Mutating a minibinder against ribosomal protein uL30

Our target was uL30, a protein of the large ribosomal subunit from the TACK group of archaea, with this sequence: MTSYVVVRLRGPIDTRKDIDYTMRLLHLRRKFNATIIPDDAVSLGMLQKAKDYIAWGPAKPNLVRELLLKRGRLVGGRSVTEDYLAQKTHLESEEEVFNSIASGELRLKDLEGLKPVFRLHPPRGGFKKSTKKSVSMGGETGFREDISSIVLKMI

Our starting design was a helical minibinder of 69 residues: NPGNEDDEDLQEYYEMAAEEIEWLEDEGIEMDEDDQELKRNVYALKAHPDDEELKEAFRDFLRRVFGLQ

The site on the target combined hydrophobic side chains, including Y21, L25, V42 and M46 on helices and P116 and V117 on a loop, with many basic ones, including K17, R24, R29, K49, K115 and R119. It also held H27 and the acidic D18 and D40.

All complexes were modelled, so structures and binding outcomes alike were predictions rather than measurements. Each mutant was made from, and compared with, the best design up to that point, called the baseline.

We began with L38Y, in the binder's second helix. The starting design could not be placed reliably on the target, so the leucine's partners were unknown. The predicted effect was negative. The mutant had no dependable placement either, leaving no contacts to explain why the larger, more polar side chain fared worse.

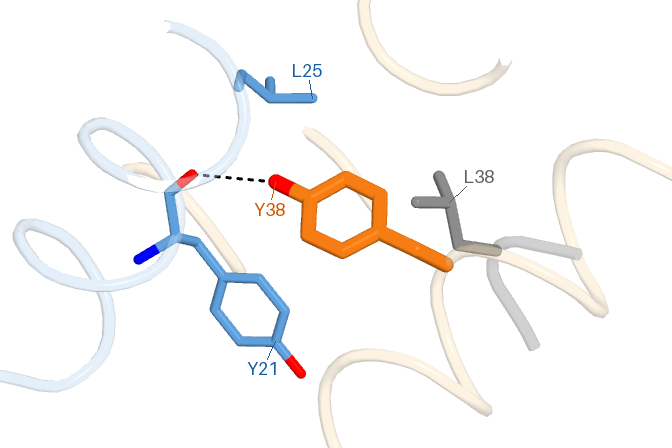
Binder mutation L38Y is shown with target Y21 and L25, with the old side chain in gray, the new one in orange and target residues in blue. These views use one predicted model apiece and draw its polar contacts as dashes; the text goes by what most predictions agree on, which may be fewer bonds.

E15W replaced a glutamate in the first helix, also without known partners, with a bulky tryptophan. This was predicted to be neutral. The complex remained uncertain, and we kept the starting design.

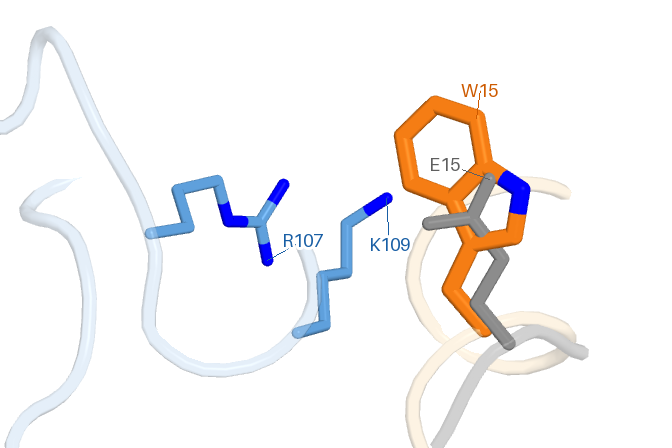
Binder mutation E15W is shown with target R107 and K109.

D32Q exchanged an aspartate in a binder loop, its contacts likewise undefined, for a longer, uncharged amide. Predicted binding was weaker. Losing a negative charge may have mattered against so basic a site, although there was no trustworthy structure to confirm it.

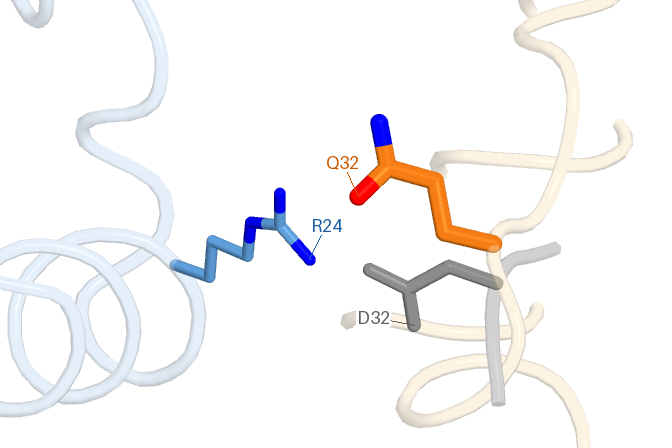
Binder mutation D32Q appears beside target R24.

D35S put a small serine in the second helix, in place of another aspartate whose partners could not be assigned. Predicted affinity decreased. The binder's position was still unresolved, so lost charge attraction was again only a possible reason.

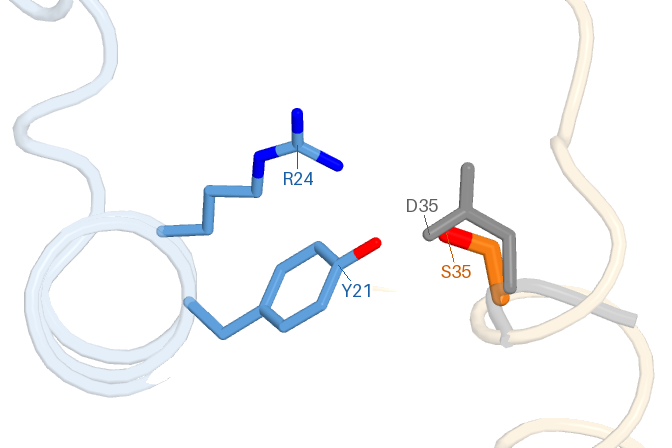
Target Y21 and R24 are drawn with binder mutation D35S.

Back in the first helix, E20W traded a glutamate with no established contacts for tryptophan. The mutant ranked lower. It too lacked a reliable complex, and the cause stayed open.

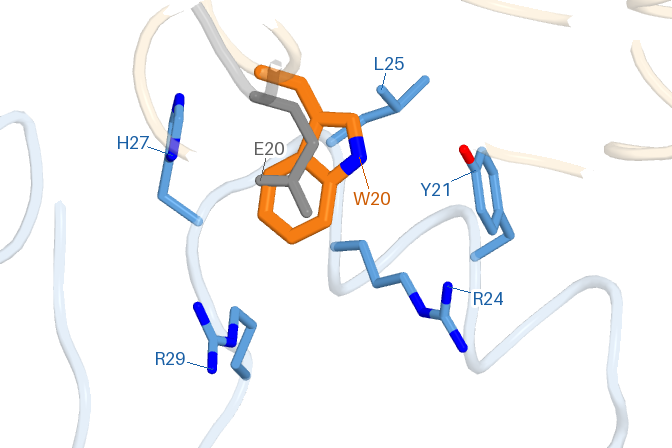
Binder mutation E20W is shown among target Y21, R24, L25, H27 and R29.

One turn along, W23Y changed a tryptophan of unknown contacts into a smaller aromatic residue bearing a hydroxyl. Predicted binding was far stronger. The binder now took up a well-defined position, with its Y23 resting against target R29. Tyrosine may have fitted where the broader indole could not, and aromatic rings generally pair well with arginine. W23Y was carried forward in the new baseline.

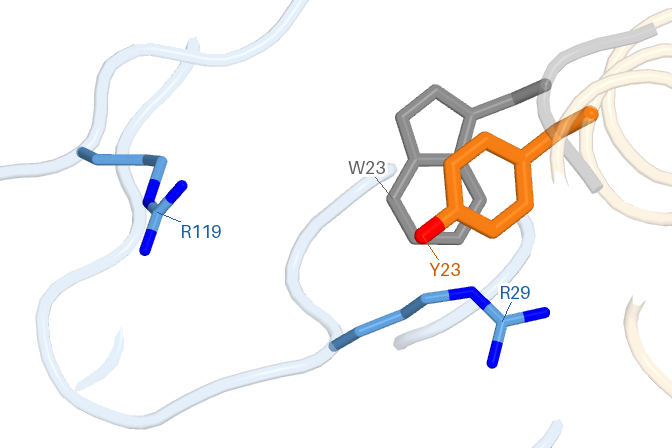
Binder mutation W23Y appears with target R29 and R119.

D34N altered a second-helix aspartate that lay against target K17 and Y21 and formed a salt bridge with the lysine. The predicted effect was strongly negative, and the binder could no longer be placed with confidence. Because asparagine has almost the same shape as aspartate, the missing charge was the likeliest cause.

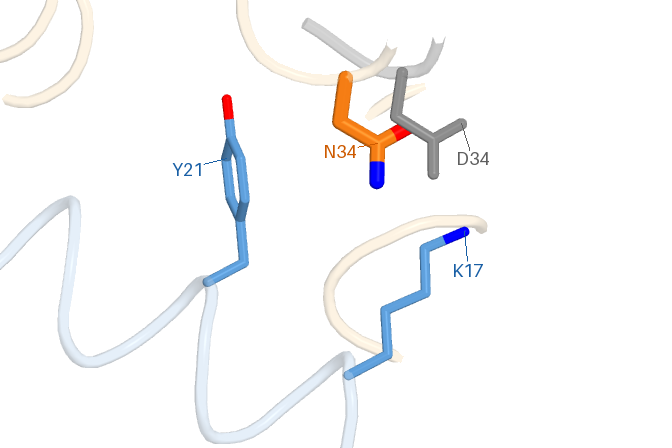
Target K17 and Y21 are drawn with binder mutation D34N.

E20W then came up again, on the baseline containing Y23. Here the glutamate touched target R24 and L25 and made salt bridges with R24 and R29. Predicted affinity decreased. The tryptophan lay against target R24, L25, H27 and R29, while binder Y23 moved from target R29 to H27, P116 and V117. Both salt bridges were gone, however, as were the hydrogen bond from binder E19 to target H27 and the packing of binder D34 against target K17. The added packing apparently did not repay those losses.

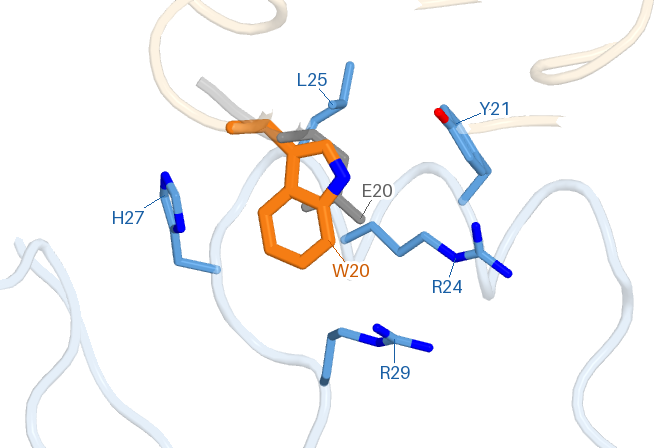
Binder mutation E20W is shown among target Y21, R24, L25, H27 and R29.

Y13L put leucine in place of a first-helix tyrosine that leaned on target V42 and M46. The mutation was predicted to be deleterious. Leucine kept the contact with V42 but lost M46, suggesting that it was too short to cover this hydrophobic patch as well.

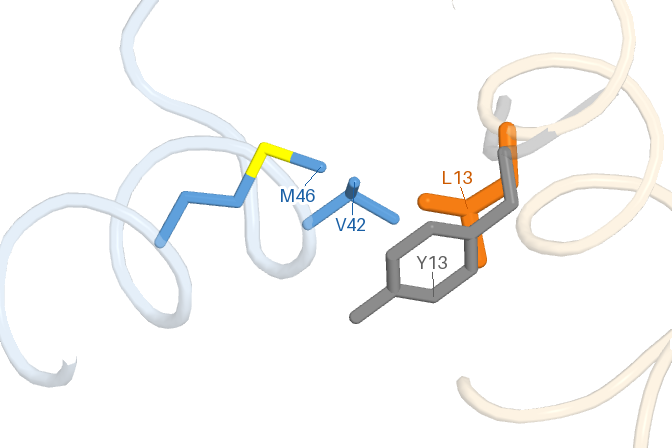
Binder mutation Y13L appears beside target V42 and M46.

On the same helix, M16L replaced a flexible methionine, nestled against target L25 and M46, with a branched side chain. Predicted binding was about the same. Leucine reached both partners and seemed an adequate hydrophobic substitute, although binder Y13 lost touch with target M46. The baseline kept its methionine.

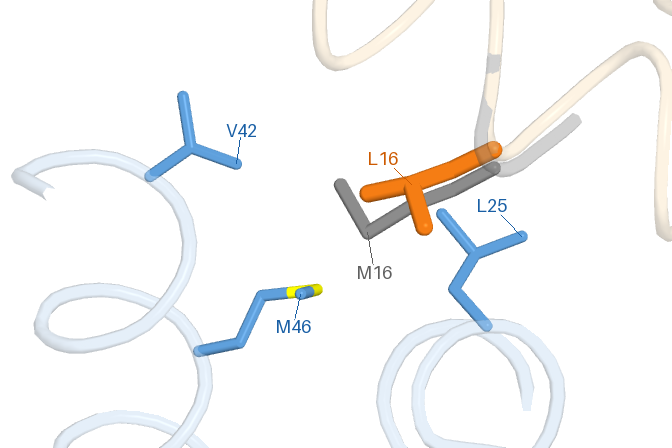
Target L25, V42 and M46 are drawn with binder mutation M16L.

F66L took us to the third helix, where phenylalanine contacted target T22 and L25 and hydrogen bonded through its backbone to target K49. Predicted affinity increased greatly. Leucine preserved these interactions and added target Y21. The first helix adjusted too: binder E19 and Y23 met target P116 and binder E20 gained a hydrogen bond to target H27, while E20 gave up its packing and salt bridge with target R24 and Y23 left target R29. The smaller side chain probably let the whole binder settle more snugly. F66L joined W23Y in the baseline.

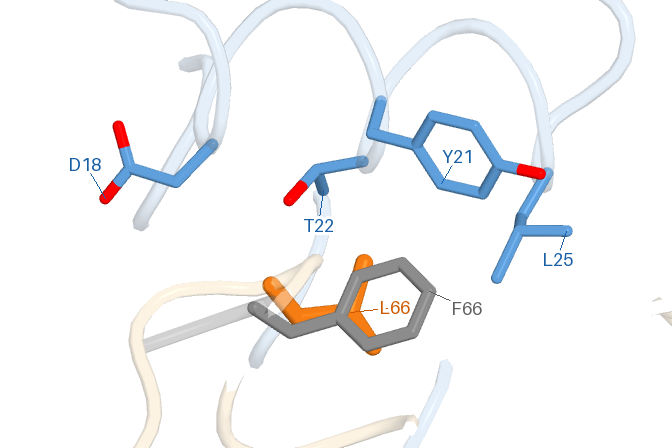
Binder mutation F66L is shown with target D18, Y21, T22 and L25.

A17Y introduced a large ring in the first helix, where alanine only grazed target L25. This mutant ranked far lower, and no reliable complex emerged. A plausible reading was that the position had little spare room, so tyrosine disturbed either the interface or the binder's own packing.

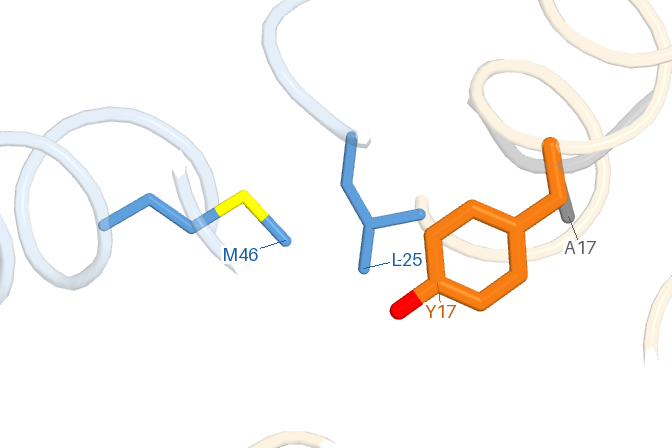
Binder mutation A17Y appears with target L25 and M46.

E12T changed a first-helix glutamate that touched target V42 and sat close to target D40. The predicted effect was positive. Threonine held on to V42 without placing a negative charge beside D40, so relief of repulsion was the likely benefit. The baseline now carried E12T along with W23Y and F66L.

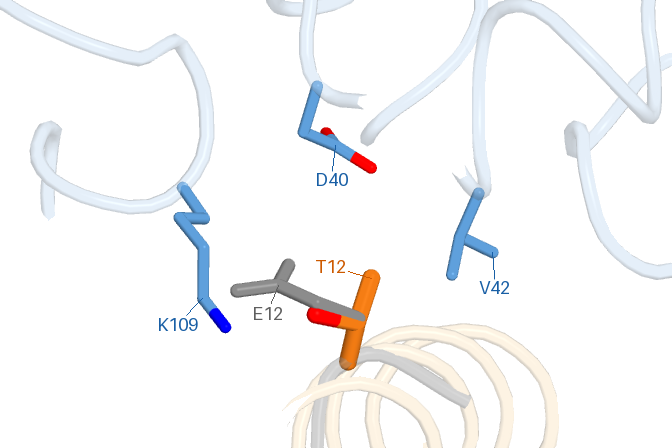
Target D40, V42 and K109 are drawn with binder mutation E12T.

A turn earlier, D9I swapped an aspartate lying against target V42 for a hydrophobic isoleucine. Predicted affinity was essentially unchanged. Isoleucine met the same valine, and binder Y13 gained contact with target M46, but this extra packing seemed to count for little. The mutation was not kept.

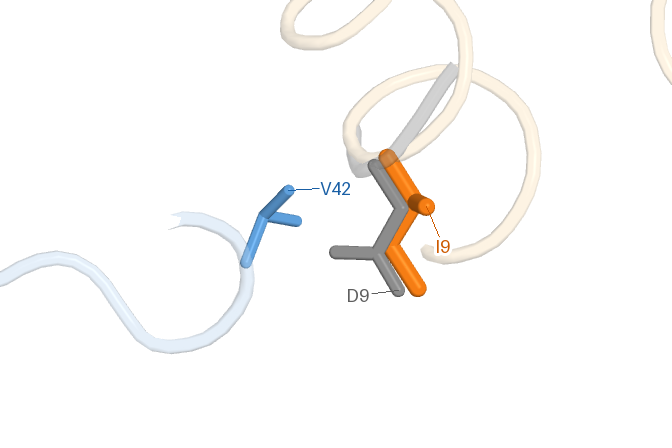
Binder mutation D9I appears beside target V42.

H48N replaced a histidine in a binder loop that made no lasting contact with the target. It was predicted to be neutral. Asparagine found no consistent partner either, presumably because the position lay outside the interface, and the baseline stood.

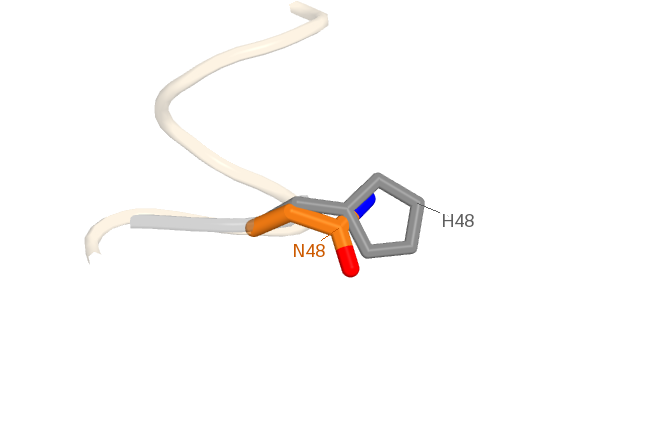
Binder mutation H48N is shown with no target residue near enough to draw.

E19T shortened a first-helix glutamate that rested on target H27 and P116 and hydrogen bonded to the histidine. The mutant ranked about level with the baseline and was not adopted. Threonine kept both packing contacts without the hydrogen bond, which suggested that the bond contributed little.

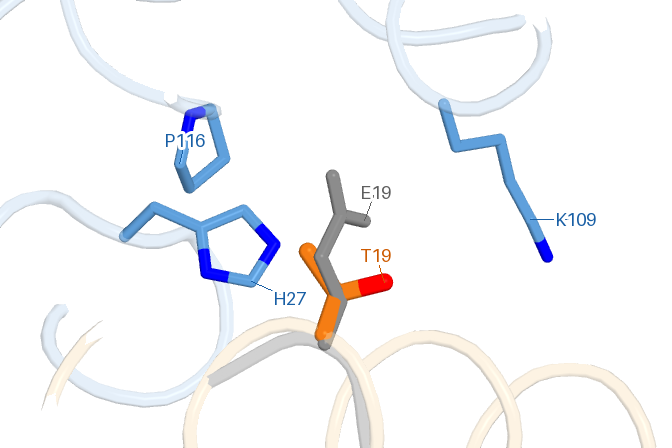
Binder mutation E19T is shown with target H27, K109 and P116.

G67W added a large side chain in the loop after the third helix, where the glycine backbone hydrogen bonded to target K49. Predicted binding was much as before. Tryptophan lost that bond and lay against target R16 and D18 instead, so gain and loss may have cancelled. Glycine stayed.

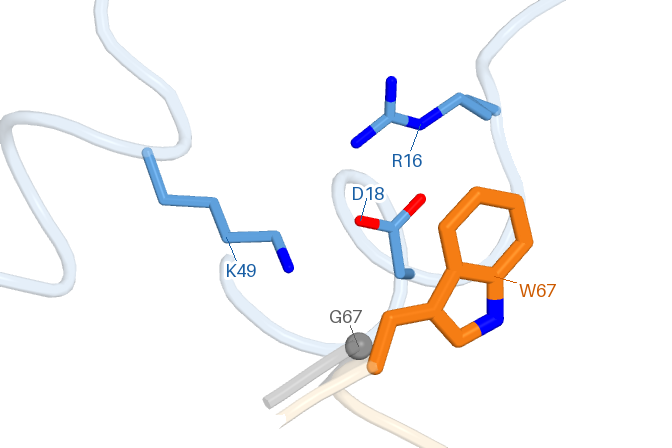
Target R16, D18 and K49 are drawn with binder mutation G67W.

E27S removed a first-helix glutamate that ran alongside target K115 and formed salt bridges with K115 and R119. The predicted effect was neutral, and the baseline was retained. Serine merely brushed K115. Perhaps the salt bridges had offered little net benefit, as often happens where water competes for the charges.

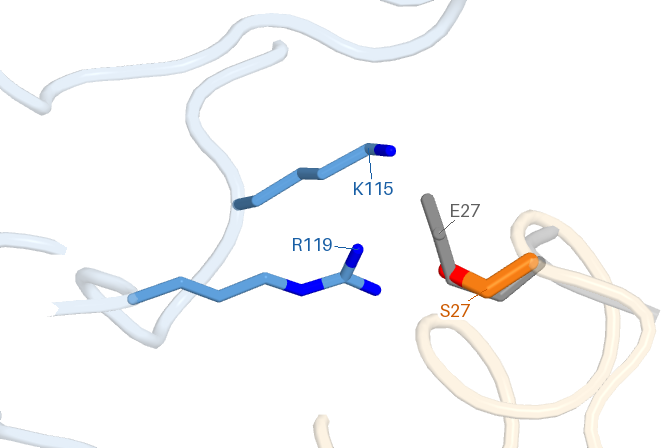
Binder mutation E27S appears beside target K115 and R119.

E20Y returned to the binder glutamate that by now touched and hydrogen bonded to target H27 and made a salt bridge with target R29. Predicted affinity stayed about the same. Tyrosine spread over target R24, L25 and H27 and hydrogen bonded to R29. Elsewhere, binder Y23 gained target H27, binder M16 lost target S43, and binder E19 lost its hydrogen bond to target H27 and its contact with P116. Keeping a polar link to R29 may explain why tyrosine was tolerated where tryptophan was not, although they were tested on different baselines. The glutamate remained.

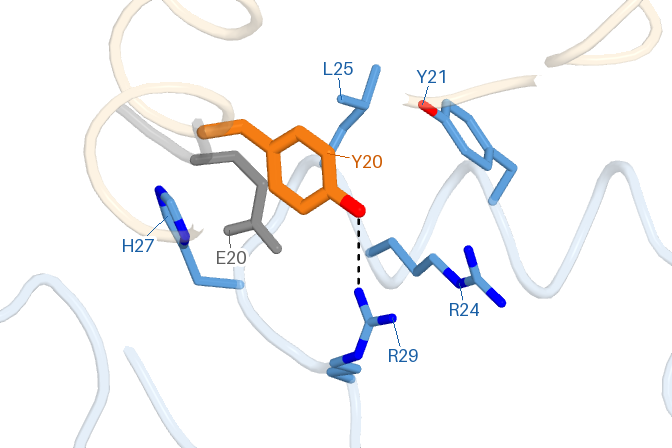
Binder mutation E20Y is shown among target Y21, R24, L25, H27 and R29.

The best design overall carried E12T, W23Y and F66L, and ranked far higher than the start in predicted binding: NPGNEDDEDLQTYYEMAAEEIEYLEDEGIEMDEDDQELKRNVYALKAHPDDEELKEAFRDFLRRVLGLQ

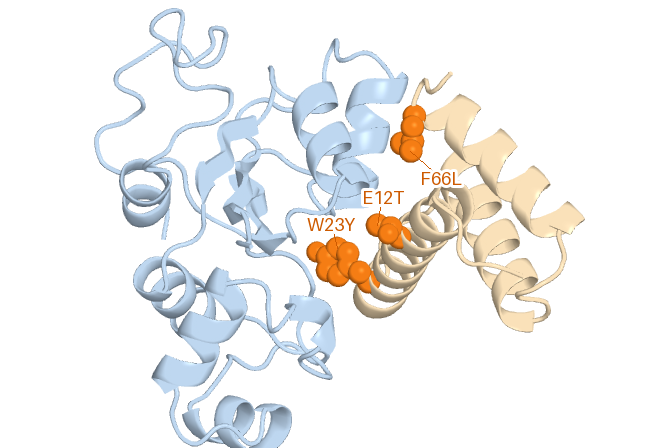
The whole final complex is shown with the target in pale blue, the binder in pale orange and the side chains changed by E12T, W23Y and F66L as orange spheres.

So what did this target want from a binder? The predictions favored, above all, side chains of the appropriate size at two binder positions. At 23, tyrosine was much preferred to tryptophan, and in the confidently modelled final complex it lay against target K115, P116 and V117 and hydrogen bonded to R119. At 66, leucine was much preferred to phenylalanine and covered target Y21, T22 and L25, a patch it shared with binder L38 and V65. Around target V42 and M46, the predictions favored tyrosine over leucine at binder position 13 and accepted either methionine or leucine at 16.

They also favored acidic residues facing the basic stretch of the target from K17 to R29. In the final complex, binder D32 formed a salt bridge with target R24, while binder D35 paired with target R24 and R29 and hydrogen bonded to Y21, which in hindsight may explain the cost of replacing them. Aspartate was strongly preferred to asparagine at binder position 34, although its salt bridge to target K17 was absent from the final model. Binder position 20 did best with glutamate or tyrosine, each making a polar contact with target R29. Beside target D40 the preference ran the other way, toward an uncharged threonine at binder position 12.

Binder positions 9, 19, 27, 48 and 67 each tolerated the one substitution tried, as did 15 in the starting design. What the predictions argued against was neutralizing the binder's aspartates at 32, 34 and 35, placing an acid next to target D40, and adding bulk in the form of tyrosine at binder positions 17 or 38 or tryptophan at 20.